Reading a nanobody interface, mutant by mutant

A glycine, the one amino acid without a side chain, sits within a helix on the surface of our target, a bacterial calcium-binding protein. The binder is a nanobody, with three variable loops (CDR1, CDR2 and CDR3) on a conserved framework. Every structure and outcome here comes from prediction, and none from measurement.

Target sequence: MPQLVHTPNSQLAGLFTMMEDNLRLPFETEIFGLKVTVERIDLTEGDEIVAVCKRSGKRQKVPILDLSLPSPPPEGAEWIAAYRYWRRGLQ

Starting nanobody: EVQLVESGGGLVQPGGSLTLSCAASGSISSFYRMAWYRQAPGKKRELVAGIFSDGRTYYMDSVKGRFTISRDNAKNSVYLQMNSLRAEDTAVYYCAAKKSLGDSVESYWGQGTLVTVSS

Numbering runs sequentially along each chain, not by an antibody scheme. Each mutant is made from, and compared with, the best design so far, called the template.

Q: What follows from R56N, T57S and Y58A together in CDR2?

A: Predicted binding is reduced. Neither the starting nanobody nor this mutant can be placed reliably on the target, so contacts offer no explanation.

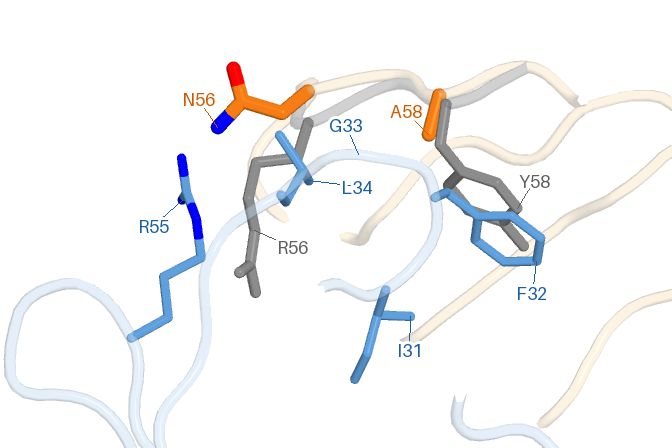
Y58A and R56N near target Ile31, Phe32 and Leu34, with the old binder laid onto the new pose, old side chains gray, new ones orange and target residues blue. Here and below, any dashes link polar atoms that lie close in one sampled model; some don't hold up in repeat predictions, and the text doesn't count them.

Q: What does G102K do in CDR3?

A: It reduces predicted binding. A flexible glycine becomes long and positively charged, but with the pose still uncertain, the cause is unknown.

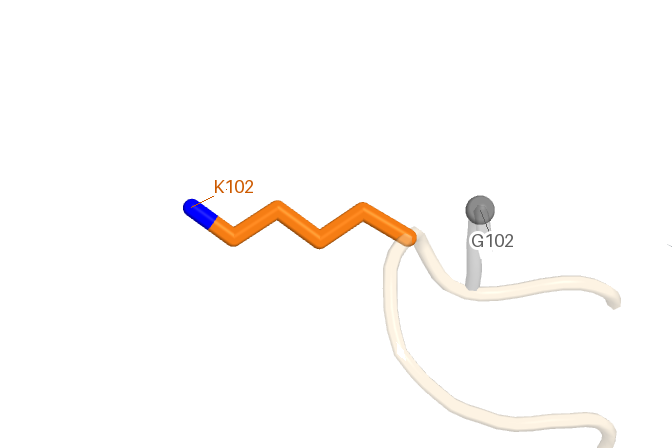
G102K, with no target residue close enough to draw.

Q: How does Y32F in CDR1 fare?

A: Predicted binding is reduced. Only a hydroxyl is removed, which suggests that this group is useful, though neither model is firm enough to name a partner.

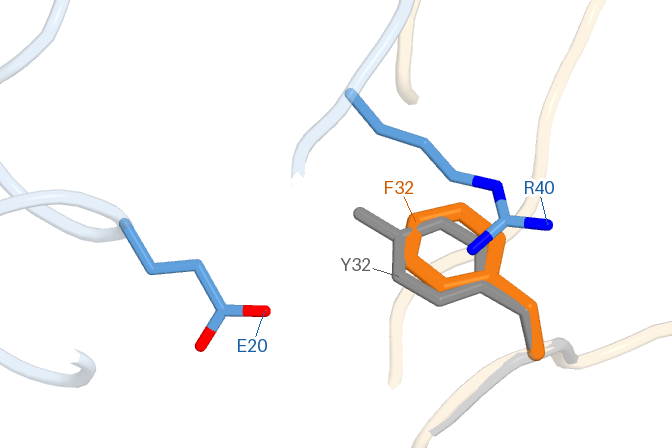
Y32F beside target Glu20 and Arg40.

Q: What about K98N in CDR3?

A: This also reduces predicted binding. Asparagine lacks lysine's reach and charge, and without a dependable pose we cannot tell which matters.

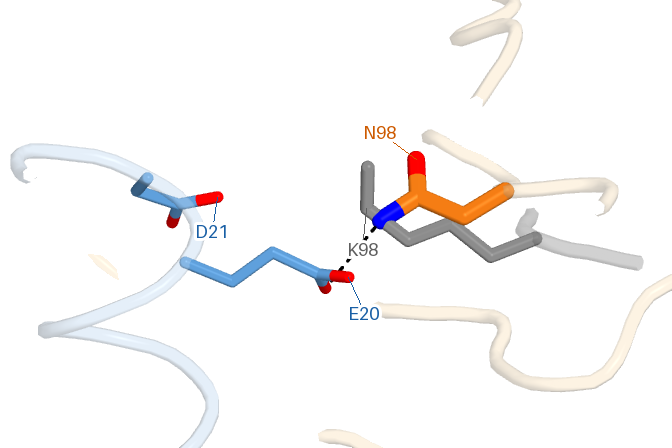
K98N beside target Glu20 and Asp21.

Q: Suppose R56I in CDR2 comes with K98R and G102D in CDR3?

A: The combination reduces predicted binding, and the starting design remains the template. The placement is again unresolved, and no single replacement can be blamed.

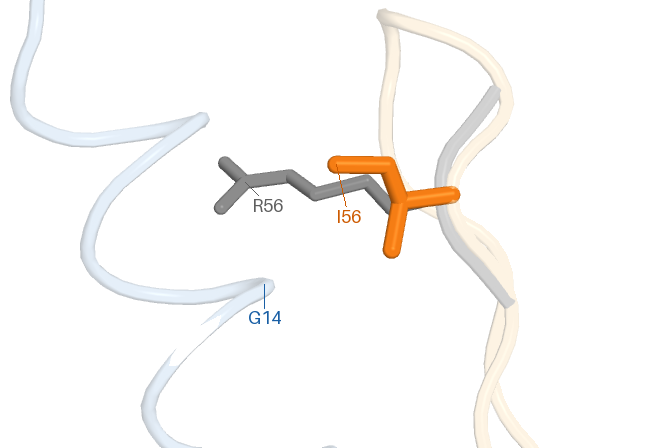
R56I near target Gly14.

Q: What happens when V105A trims a CDR3 side chain?

A: Predicted binding is reduced. Alanine offers less nonpolar surface, but there are no trustworthy contacts to confirm that as the reason.

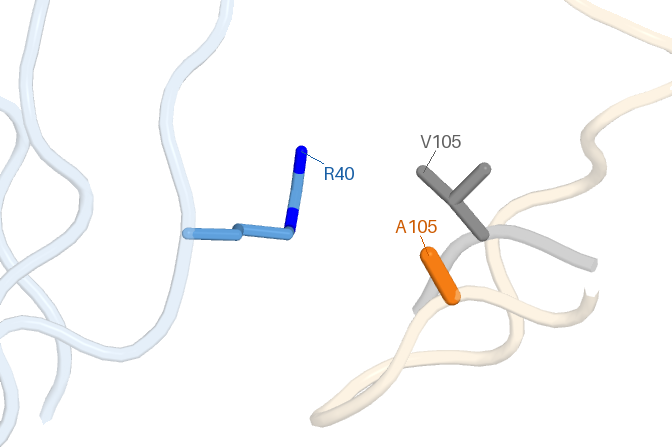
V105A near target Arg40.

Q: And R56V alone in CDR2?

A: Predicted binding is improved, and this mutant becomes the template. The nanobody now takes a defined pose, with its Val56 against target Pro8. A compact nonpolar side chain probably suits this spot better than a long, charged arginine. The earlier asparagine and isoleucine came with other replacements, so their own effects are unknown.

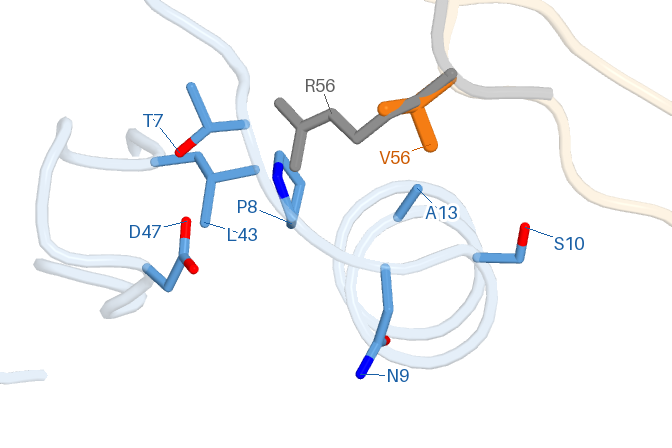
R56V among target Pro8, Asn9, Ser10 and Ala13.

Q: With Val56 in place, what does F52Q do in CDR2?

A: It reduces predicted binding. In the template, binder Phe52 rests on Ala13 and Phe16 of the target helix, whereas the mutant's pose is uncertain. A polar amide is likely a poor cover for this hydrophobic patch.

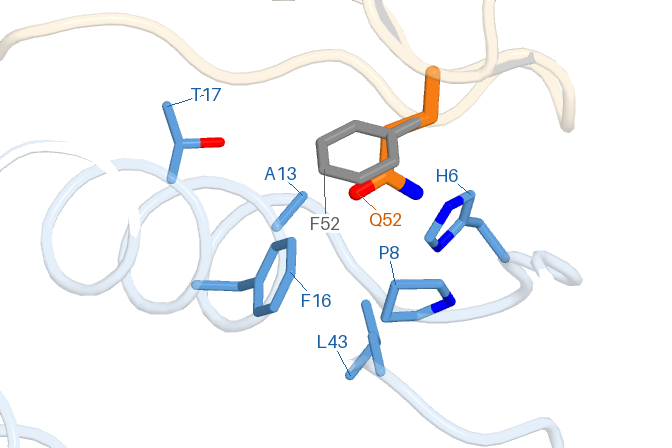
F52Q laid onto the template's pose, near target Ala13, Phe16 and Leu43.

Q: How do T57L and Y58Q in CDR2 fare alongside S104E in CDR3?

A: Predicted binding is greatly reduced, and no reliable pose remains. In the template, the backbone of Thr57 hydrogen-bonds to target Ser10, and Ser104 just grazes target Arg40. Binder Tyr58 lies across target Ser10, Ala13, Gly14 and Thr17, with a hydrogen bond to the last. Losing that ring is a plausible cause, though this mutant does not isolate it.

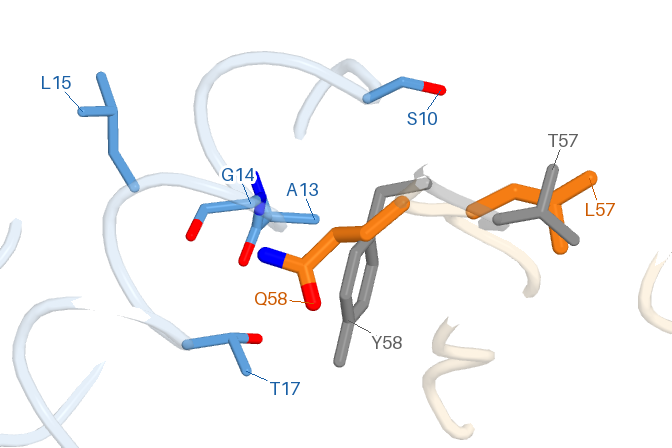
Y58Q and T57L laid onto the template's pose, near target Ser10, Ala13, Gly14 and Thr17.

Q: What comes of Y58F in CDR2?

A: Predicted binding is greatly improved, and Phe58 joins Val56 in the template. The ring still covers target Ala13, Gly14 and Thr17, but gives up its contact with Ser10 and its hydrogen bond to Thr17. Binder Arg33 also loses a salt bridge to target Asp21, and Val56 leaves target Pro8.

These losses do not explain the gain. Perhaps the hollow over target Gly14 suits a plain ring, which has no hydroxyl to strip of water. A hydrogen bond in a model does not always repay its cost.

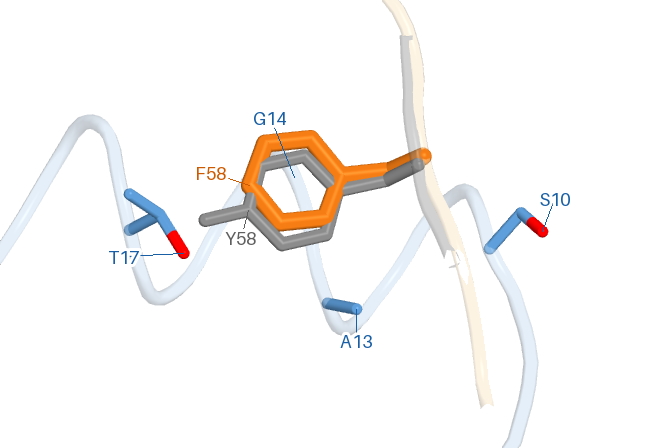
Y58F beside target Ser10, Ala13, Gly14 and Thr17.

Q: What is the effect of R33G in CDR1?

A: A large reduction in predicted binding. Binder Arg33 leans on target Thr17, hydrogen-bonds to it and forms a salt bridge with target Glu20. Glycine has no side chain for any of this, which probably explains why the mutant finds no settled position.

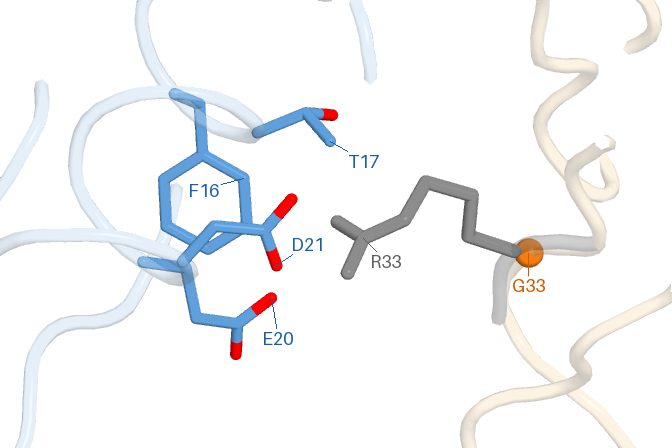
R33G laid onto the template's pose, near target Thr17, Glu20 and Asp21.

Q: What does G102D do by itself in CDR3?

A: Predicted binding is sharply reduced. The template's Gly102 makes a backbone hydrogen bond to target Arg40, while the mutant cannot be placed with confidence. An acid near an arginine might look attractive, but both aspartate and lysine fare poorly at this position. The loop may need glycine's small size or flexibility.

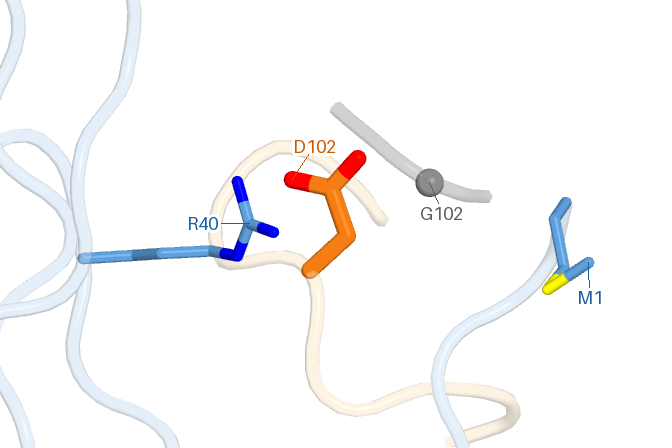
G102D laid onto the template's pose, near target Met1 and Arg40.

Q: What if all three loops change, with Y32N, F58V and G102N?

A: Predicted binding is greatly reduced, and the pose becomes unreliable. The replacements disturb binder Tyr32, which hydrogen-bonds to target Glu20, the Phe58 ring on the target helix, and Gly102 beside target Arg40. Any or all could be responsible.

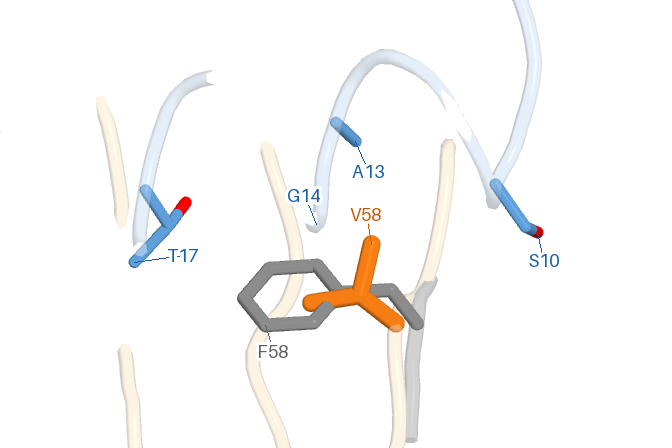
F58V laid onto the template's pose, near target Ser10, Ala13, Gly14 and Thr17.

Q: How about Y32S in CDR1 with L101T and G102V in CDR3?

A: This set greatly reduces predicted binding, although a pose survives. Binder Ser32 loses tyrosine's bond to target Glu20, and Arg33 loses its hydrogen bond to target Thr17. Val102 keeps the backbone bond to target Arg40, which Thr101 brushes where leucine had no lasting contact. New packing appears between Phe52 and target Leu43, and between Val56 and target Ser10. The lost polar bonds may outweigh that packing, but removing the glycine could also contribute.

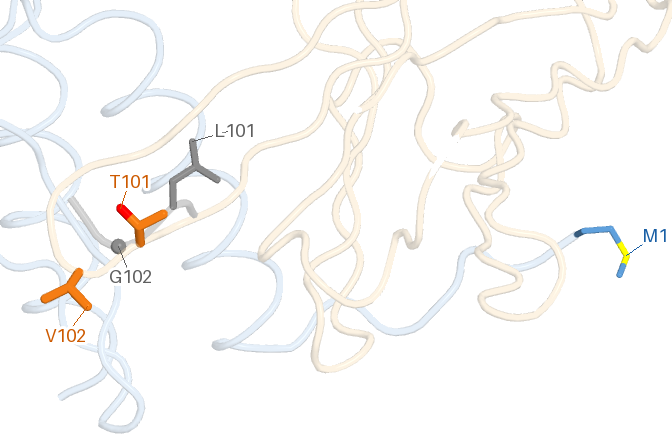
G102V and L101T near target Met1.

Q: What does the proline of S100P do to CDR3?

A: Predicted binding is essentially unchanged, and the template stays. Neither serine nor proline holds a steady contact with the target. The backbone bond from binder Gly102 to target Arg40 disappears at no clear cost, suggesting that glycine's value lies elsewhere.

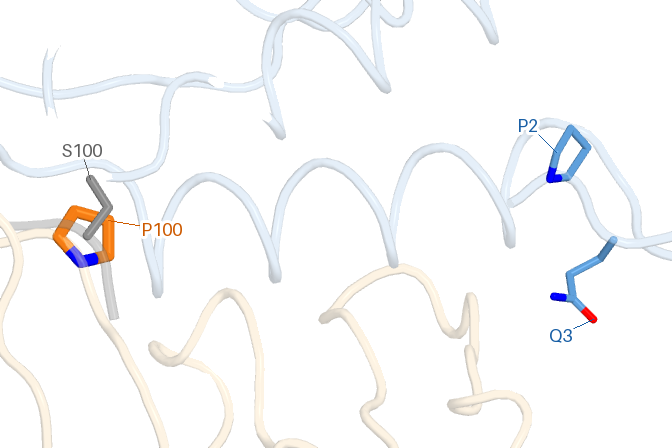
S100P near target Pro2 and Gln3.

Q: How does K98R fare alone in CDR3?

A: Predicted binding is greatly reduced. Binder Lys98 lies against target Glu20, and with arginine the model loses its defined pose. The charge is the same, so the broader guanidinium group may not fit. Since asparagine also does worse, both lysine's shape and its charge may matter.

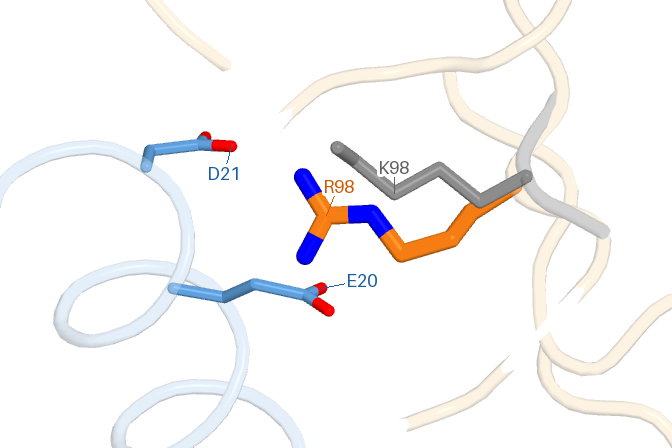
K98R laid onto the template's pose, near target Glu20 and Asp21.

Q: What results from F52M and T57Q in CDR2 with S100R in CDR3?

A: Predicted binding is improved, and all three enter the template. Met52 covers target Ala13 and Phe16 as phenylalanine did, so a nonpolar chain can apparently stand in for that ring. Gln57 keeps the backbone bond to target Ser10 and adds packing against target Gln3. Arg100 forms a salt bridge with target Duplicate-free Asp42, though it also approaches the like charge of target Arg40.

Elsewhere, binder Tyr32 gains contact with target Phe16 and Val105 with target Arg40, while Gly102 loses its backbone bond. The wider interface may explain the gain, but no single replacement can claim it.

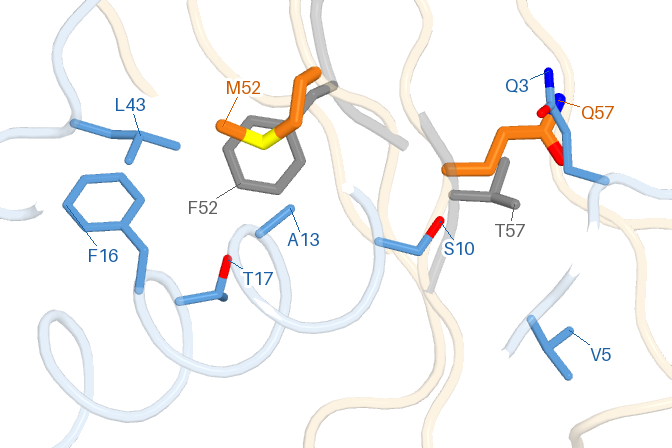
F52M and T57Q among target Gln3, Ser10, Ala13 and Phe16.

Q: What does F58L do in CDR2?

A: It greatly reduces predicted binding. The template's Phe58 spans target Ser10, Ala13, Gly14 and Thr17, while the leucine mutant has no dependable pose. Hydrophobicity alone seems insufficient, and a flat ring probably fits over these small residues better than a branched chain.

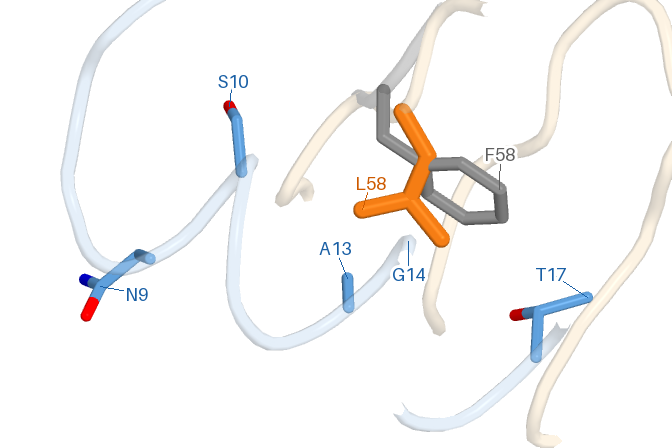
F58L laid onto the template's pose, near target Ser10, Ala13, Gly14 and Thr17.

Q: What about S104G in CDR3?

A: Predicted binding is about unchanged, so the template keeps Ser104. Both residues only skim target Arg40, which suggests that the serine side chain contributes little.

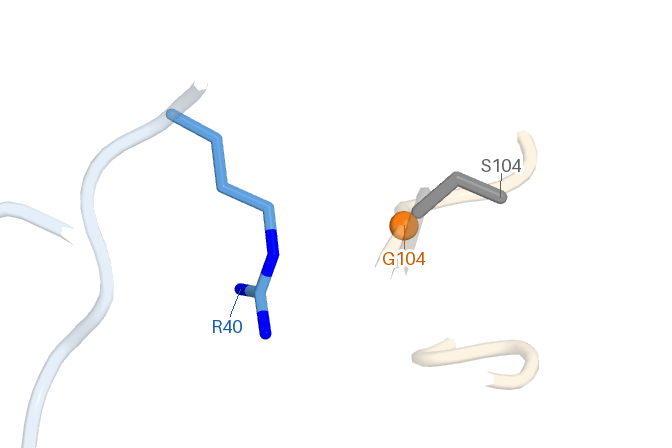
S104G near target Arg40.

The best design overall carries F52M, R56V, T57Q, Y58F and S100R. Its predicted binding is greatly improved over the start, and its interface is modelled with confidence.

Final nanobody: EVQLVESGGGLVQPGGSLTLSCAASGSISSFYRMAWYRQAPGKKRELVAGIMSDGVQFYMDSVKGRFTISRDNAKNSVYLQMNSLRAEDTAVYYCAAKKRLGDSVESYWGQGTLVTVSS

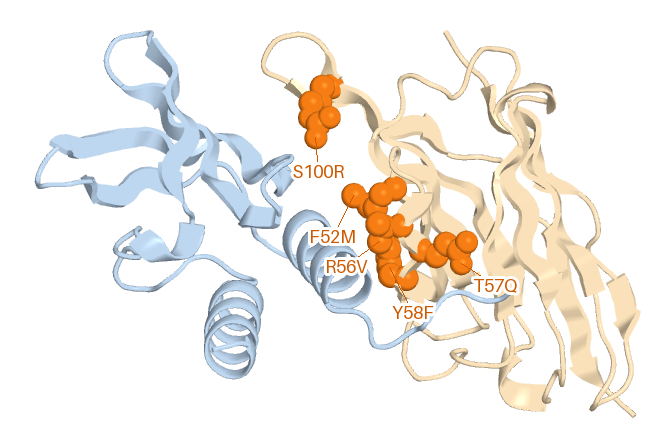
The final complex, with the target pale blue, the binder pale orange and side chains that differ from the start as orange spheres.

What does this target want from a binder? Along its helix, the predictions favor nonpolar side chains of particular shapes. Binder position 58 does best with phenylalanine over target Ala13, Gly14 and Thr17. Position 52 takes methionine or phenylalanine against target Ala13 and Phe16, and position 56 prefers valine to arginine beside target Asn9 and Ser10.

Around target Glu20, the predictions favor keeping binder Tyr32, Arg33 and Lys98, which supply a hydrogen bond and positive charge. In CDR3 they favor Gly102 and Val105, while positions 100 and 104 tolerate some change. The final model also pairs binder Arg100 with target Asp42 and binder Asp103 with target Arg59. From the framework, Tyr37 bonds to target Asp21 and Leu47 rests on target Thr17 and Met18, though none of these pairings is tested on its own.

The predictions argue against glutamine at binder position 52, tyrosine or leucine at 58, removing the side chain at 33 and adding one at 102. They also counsel care with conservative replacements, since even arginine does not stand in for Lys98.